The target is a Nif11 domain-containing protein from Bacteroidota.

Target sequence: MAIDKAITFVKRATSESDFRKACYRAPSRESLLEEKGFTEVEFDDAINMQLVKCQTYEQAEVYQQIRMWFLSL

Starting nanobody, numbered sequentially along the chain: QGQLVESGGGLVQPGGSLRLSCADAGSFSRAGQLGWYRQAPGKERELVARIMILGDIDYADFVKGRFTISRDNAKSTLYLQMNSLKPEDTAMYYCAKKEVISAKSASNYWGQGTRVTVSA

A model of the two together, with the target as the first chain:
Amino acid sequence: MAIDKAITFVKRATSESDFRKACYRAPSRESLLEEKGFTEVEFDDAINMQLVKCQTYEQAEVYQQIRMWFLSL
Amino acid sequence: QGQLVESGGGLVQPGGSLRLSCADAGSFSRAGQLGWYRQAPGKERELVARIMILGDIDYADFVKGRFTISRDNAKSTLYLQMNSLKPEDTAMYYCAKKEVISAKSASNYWGQGTRVTVSA
């Protein structure tokens, strides 16, 4: 269940600029995770699940940027 | 190293332009956010503009098309082009980056600031 939430979060973060920008309004990354209902480990798992599906370097680079974005929140 | 150094501030008349630069001895490759902030006397530091991942750029409402943030990765330099300057833009302008330092963390780095004064 929590991994499914992390996957949905990653997919929205990849495709929706307004979603990414809204995440900066959370008081902290920890509070954002609690609001969204998944852990940092589940986030990493979700990213890795998307990375193994990538067919091109360009696709993988998007997820590496999303990882970097998440760590910089 | 990895220190941010701002330049390009100065005294300018209303309606004038300035271009601020922020040089990083390190690299922007691990930066999840690069931004300009400002602080006027007696006020709190506030966001002016920031570059995020995937081409996301966020401008404060007061900017409203007058300023443009940009970066040159080859020179590890962040820019702020400021046009149509108003006396209200008078402040210290600071460059900042939030850089990933490990698999689990990022750190904020700030420059020393450059002064912008807009007066008739």

Every structure and effect described here comes from a computer prediction of the interface, not from measurement.

## Round 1: A31L

Problem: Does the A31L variant bind better or worse than the starting nanobody?

Solution: Neither; predicted binding is about the same. Ala31, in the binder's CDR1 loop, only grazes target Met68, and leucine finds no lasting contact. Elsewhere, binder Asp56 takes over from Arg50 against target Tyr24, with no net benefit. The starting design remains the running best.

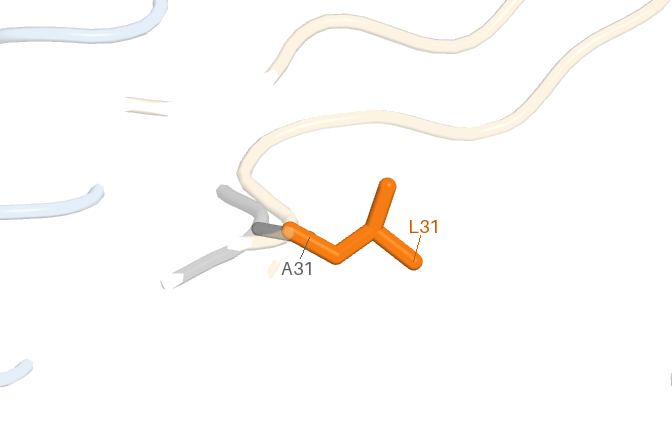
A31L, with no target residue near enough to draw; close-ups show the old side chain in gray, the new one in orange and target residues in blue. The close-ups each come from a single predicted structure, whose polar contacts are dashed; some don't hold up in repeat predictions, and the text doesn't count them.

## Round 2: A103P

Problem: Evaluate A103P: better binder, worse binder, or equivalent?

Solution: Equivalent, by prediction. Ala103 in CDR3 brushes target Leu71, and proline does the same. The loop appears to tolerate the more rigid residue without profiting from it, so alanine stays.

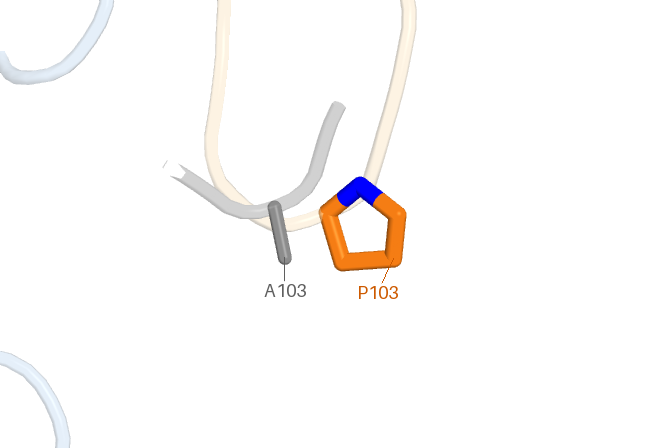
A103P, with no target residue close enough to show.

## Round 3: G32R

Problem: What happens to binding if we introduce G32R?

Solution: Predicted binding decreases. Gly32 in CDR1 lies just within reach of target Tyr24, Met68 and Ser72. With arginine there, the nanobody cannot be placed reliably on the target. A long, charged side chain may simply not fit, and glycine is kept.

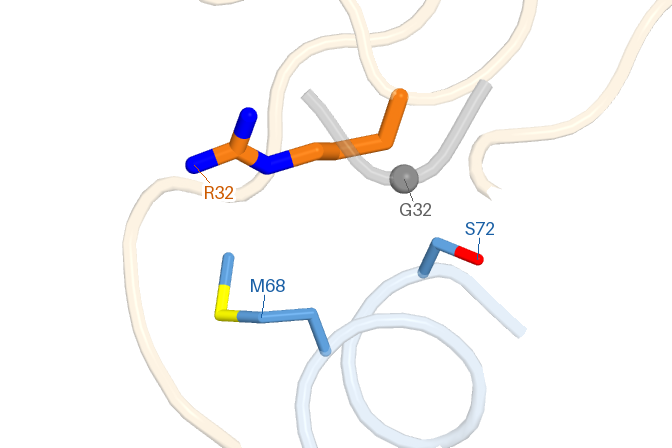
G32R beside target Met68 and Ser72.

## Round 4: G32K

Problem: Would the G32K variant bind better or worse than the running best?

Solution: Worse; modelled binding drops. Glycine's light contacts again give way to an uncertain binding arrangement. Lysine and arginine are both long and positive, so these two substitutions cannot separate the effect of size from that of charge.

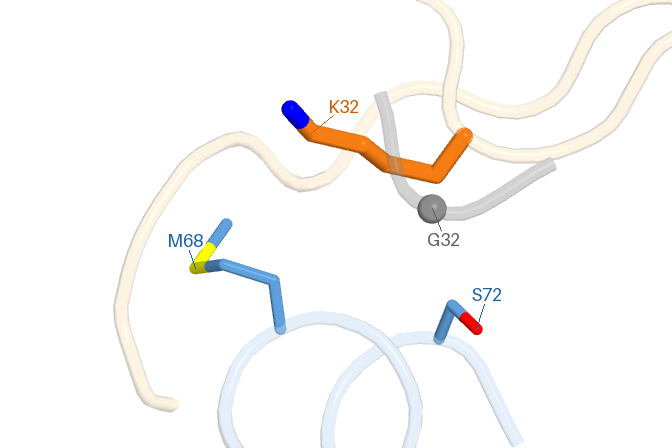
G32K with target Met68 and Ser72.

## Round 5: S102M

Problem: Does S102M make a better, worse or equivalent binder?

Solution: An equivalent one, as computed. Ser102 in CDR3 skims target Leu71, while methionine settles against nothing on the target. Extra hydrophobic surface probably offers little without a partner to cover it. Serine stays.

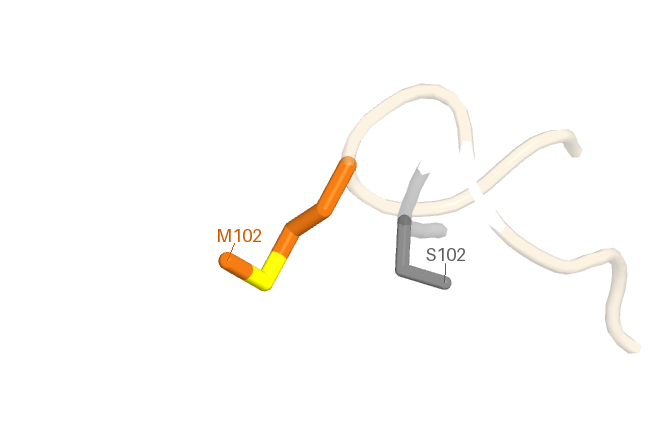
S102M, with no target residue within drawing distance.

## Round 6: I57L

Problem: Suppose we introduce I57L. What happens to binding?

Solution: Predicted binding increases. Ile57 in CDR2 makes a backbone hydrogen bond to target Lys21, whereas leucine hardly meets that residue. Next door, binder Asp56 gives up a hydrogen bond to target Ser17 and instead packs against and hydrogen-bonds to target Tyr24, while binder Arg50 loses its packing on that ring.

A similar shift around Tyr24 brings no gain in round 1, so the contacts do not fully explain the result. I57L joins the running best.

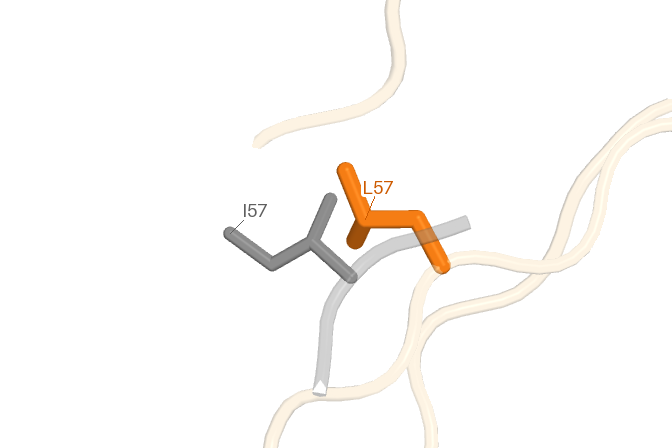
I57L, with no target residue near enough to appear.

## Round 7: L54I

Problem: Does adding L54I make the running best bind better or worse?

Solution: Better; binding is predicted to improve. Leu54 in CDR2 rests against target Arg20, Gln65, Ile66 and Trp69, and isoleucine keeps all of these except Ile66. It branches closer to the backbone, which may suit the shape of this helical surface even though it adds no partner. L54I is carried forward.

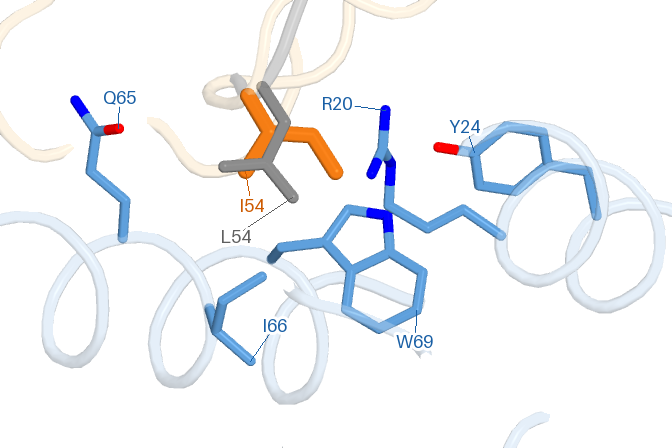
L54I among target Arg20, Tyr24, Gln65, Ile66 and Trp69.

## Round 8: Q33K

Problem: How does Q33K compare: better, worse, or equivalent?

Solution: It is a worse binder in the prediction. Gln33 in CDR1 hydrogen-bonds to the backbone of target Ser72, and so does lysine. Elsewhere, binder Val100 gains packing on Ser72 and binder Ile53 loses it on target Gln65. The hydrogen bond alone is apparently not enough, and the site may prefer a neutral amide to a charge. Glutamine stays.

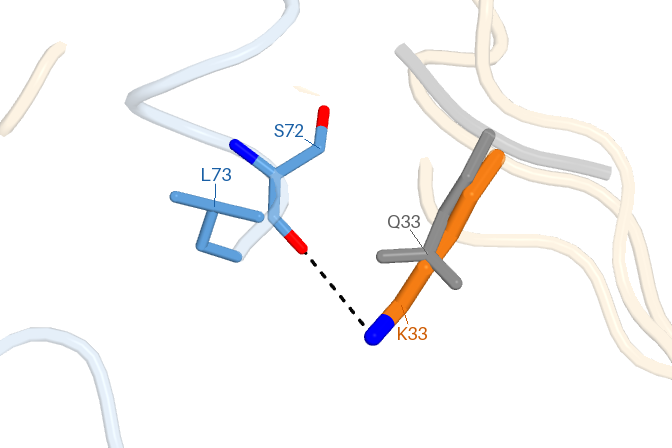
Q33K next to target Ser72 and Leu73.

## Round 9: D58S

Problem: What does introducing D58S do to binding?

Solution: Computed binding decreases. Asp58 in CDR2 lies against target Tyr24 and forms a salt bridge with target Arg25. Serine, shorter and uncharged, holds neither contact. Binder Arg50 is no longer close to the like-charged Arg25, but any relief seems too small to repay the loss. Aspartate is retained.

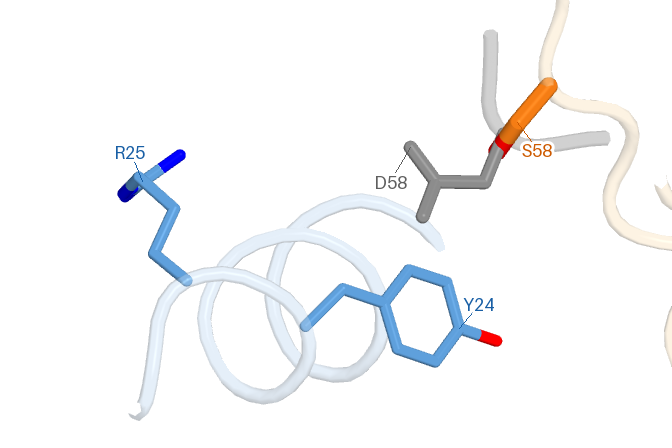
D58S with target Tyr24 and Arg25.

## Round 10: Q33D

Problem: Is the Q33D variant better or worse at binding than the running best?

Solution: Far worse; predicted binding drops sharply. Where binder Gln33 bonds to the backbone of target Ser72, aspartate leaves the complex without a dependable arrangement. It is shorter, negatively charged and unable to donate a hydrogen bond, any of which could matter here. The substitution is dropped.

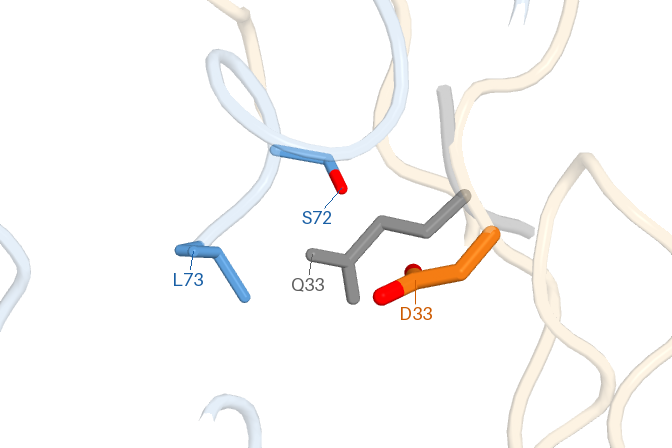
Q33D alongside target Ser72 and Leu73.

## Round 11: I54M

Problem: Evaluate I54M: is the binder better, worse, or equivalent?

Solution: Worse, as modelled. Methionine keeps isoleucine's contacts with target Arg20, Gln65 and Trp69 and adds Ile66, while binder Asp56 gains packing on target Lys21. Both leucine and methionine reach Ile66, yet both rank below isoleucine. A compact, less flexible side chain may matter more than reach, and Ile54 stays.

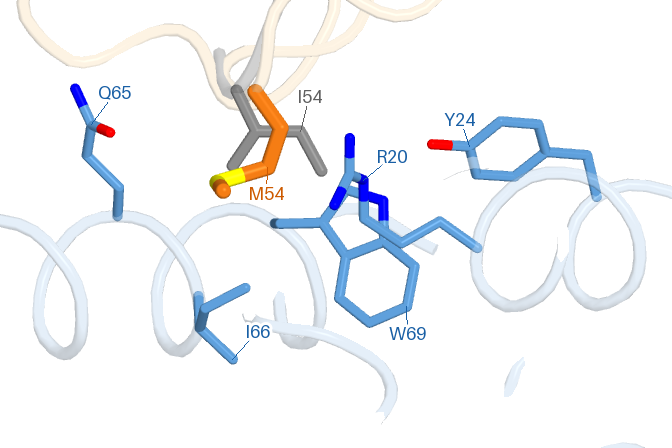
I54M among target Arg20, Tyr24, Gln65, Ile66 and Trp69.

## Round 12: I53Y+Y59F

Problem: If we introduce I53Y+Y59F, what happens to binding?

Solution: Binding is expected to increase. Both positions are in CDR2. Tyr53 covers the same target residues as isoleucine, namely Gln65, Met68 and Trp69, while position 59 has no stable target contact before or after. Binder Arg50 gains a hydrogen bond to the backbone of target Tyr24, binder Val100 gains packing on target Ser72, and binder Met52 loses touch with target Trp69.

An aromatic ring plausibly suits a methionine and tryptophan surface, but neither substitution is tested alone, so the credit belongs to the pair. Both enter the running best.

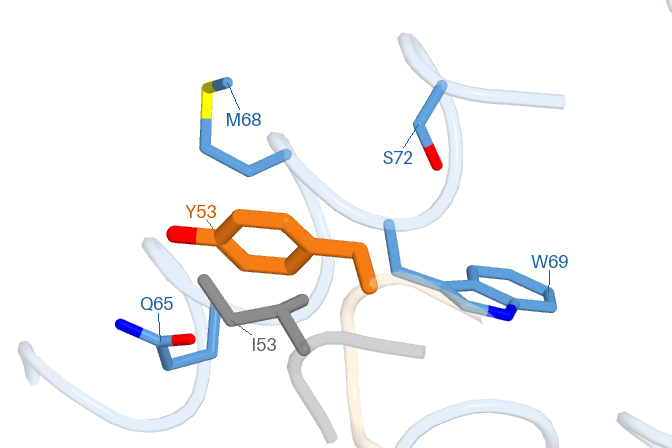
I53Y with target Gln65, Met68, Trp69 and Ser72.

## Round 13: Q33T

Problem: Does the Q33T variant bind better or worse than the running best?

Solution: Worse; computed binding falls. Threonine leans on target Ser72 but lacks glutamine's hydrogen bond to its backbone, probably because it is too short. Binder Lys98 also loses its bond to that backbone and now sits near the like charge of target Arg29. Gln33 is kept.

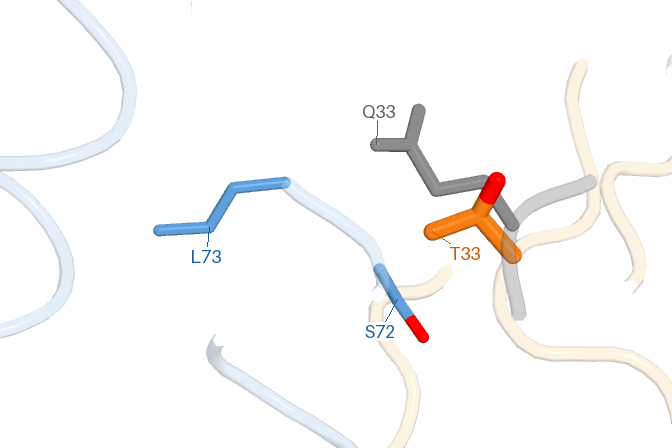
Q33T near target Ser72 and Leu73.

## Round 14: D56M

Problem: Is D56M a better binder, a worse one, or equivalent?

Solution: A far worse one, by prediction. In the running best, Asp56 of CDR2 forms a salt bridge with target Arg20 and both hydrogen-bonds to and packs against target Tyr24. With methionine, no trustworthy placement emerges. Losing the carboxylate that serves both polar interactions is the likely cause, and aspartate stays.

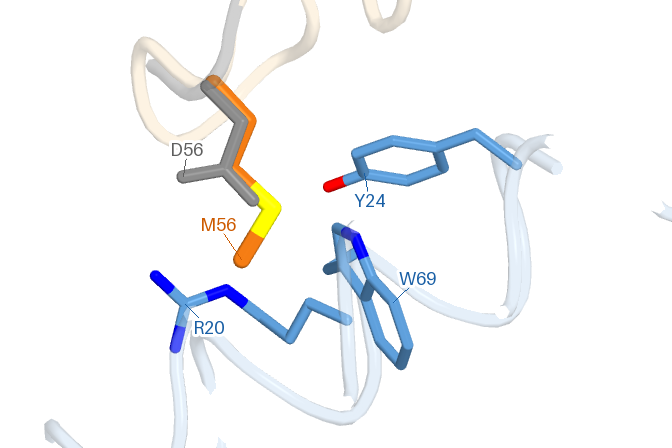
D56M laid onto the earlier design's pose, with target Arg20, Tyr24 and Trp69.

## Round 15: G32N

Problem: How does binding respond to G32N?

Solution: It decreases in the model. Binder Gly32 now only grazes target Ser72, and asparagine turns that into real packing, so lost contact is not the explanation. Together with arginine and lysine, this neutral replacement suggests that the position needs glycine's small size or backbone freedom. Glycine remains.

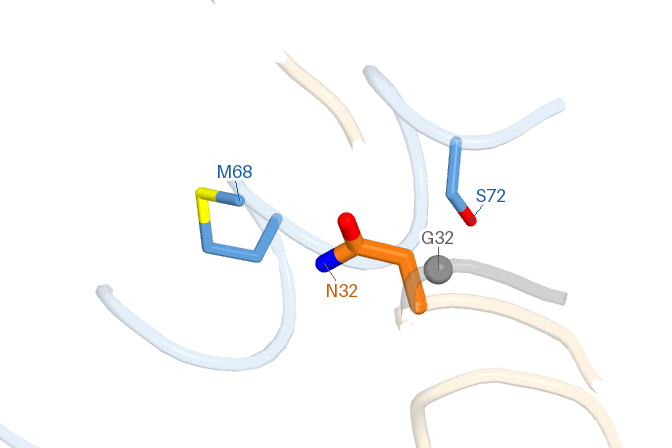
G32N beside target Met68 and Ser72.

## Round 16: R50L

Problem: Would R50L bind the target better or worse than the running best?

Solution: Far worse; predicted binding falls steeply. Arg50 in CDR2 hydrogen-bonds to the backbone of target Tyr24, despite lying near the positive target Arg25. Leucine removes both the charge and the hydrogen-bond donor, and the nanobody's position becomes uncertain. Arginine's reach and bonding seem to outweigh any repulsion, so it is kept.

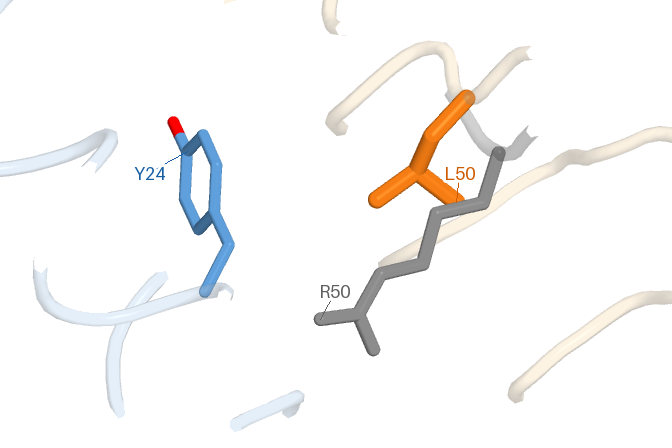
R50L with target Tyr24.

## What this target wants

The best design overall carries I53Y+L54I+I57L+Y59F. It is predicted to bind far better than the start, and its interface is modelled with confidence.

Final sequence: QGQLVESGGGLVQPGGSLRLSCADAGSFSRAGQLGWYRQAPGKERELVARIMYIGDLDFADFVKGRFTISRDNAKSTLYLQMNSLKPEDTAMYYCAKKEVISAKSASNYWGQGTRVTVSA

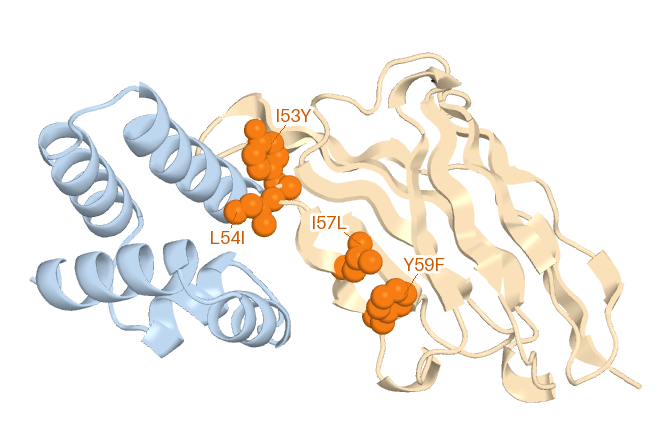
The whole final complex, with the target in pale blue, the binder in pale orange and side chains that differ from the start as orange spheres.

The predictions favor a CDR2 with two kinds of chemistry. Facing target Arg20, Tyr24 and Arg25, it needs charged residues: Asp56 and Asp58 for the salt bridges, and Arg50 to reach the Tyr24 backbone. Alongside these it needs well-shaped packing residues, with Met52 on target Tyr24, Ile54 on target Arg20 and Trp69, and Tyr53 across target Gln65, Met68 and Trp69. Tyr53 is supported only in combination with Phe59, and leucine is preferred to isoleucine at binder position 57 for reasons that remain unclear.

At the end of the target chain, the favored design bonds to the backbone through binder Gln33 and Lys98, while Val100 covers target Met68, Leu71 and Ser72. Glutamine outranks lysine, threonine and aspartate at position 33. Met52, Lys98 and Val100 are never varied, so their roles rest on modelled contacts alone.

The predictions argue against replacing binder Gly32, shortening or charging Gln33, putting methionine at 54, or swapping the charged residues at 50, 56 and 58 for neutral ones. The substitutions tried at the peripheral positions 31, 102 and 103 make little predicted difference.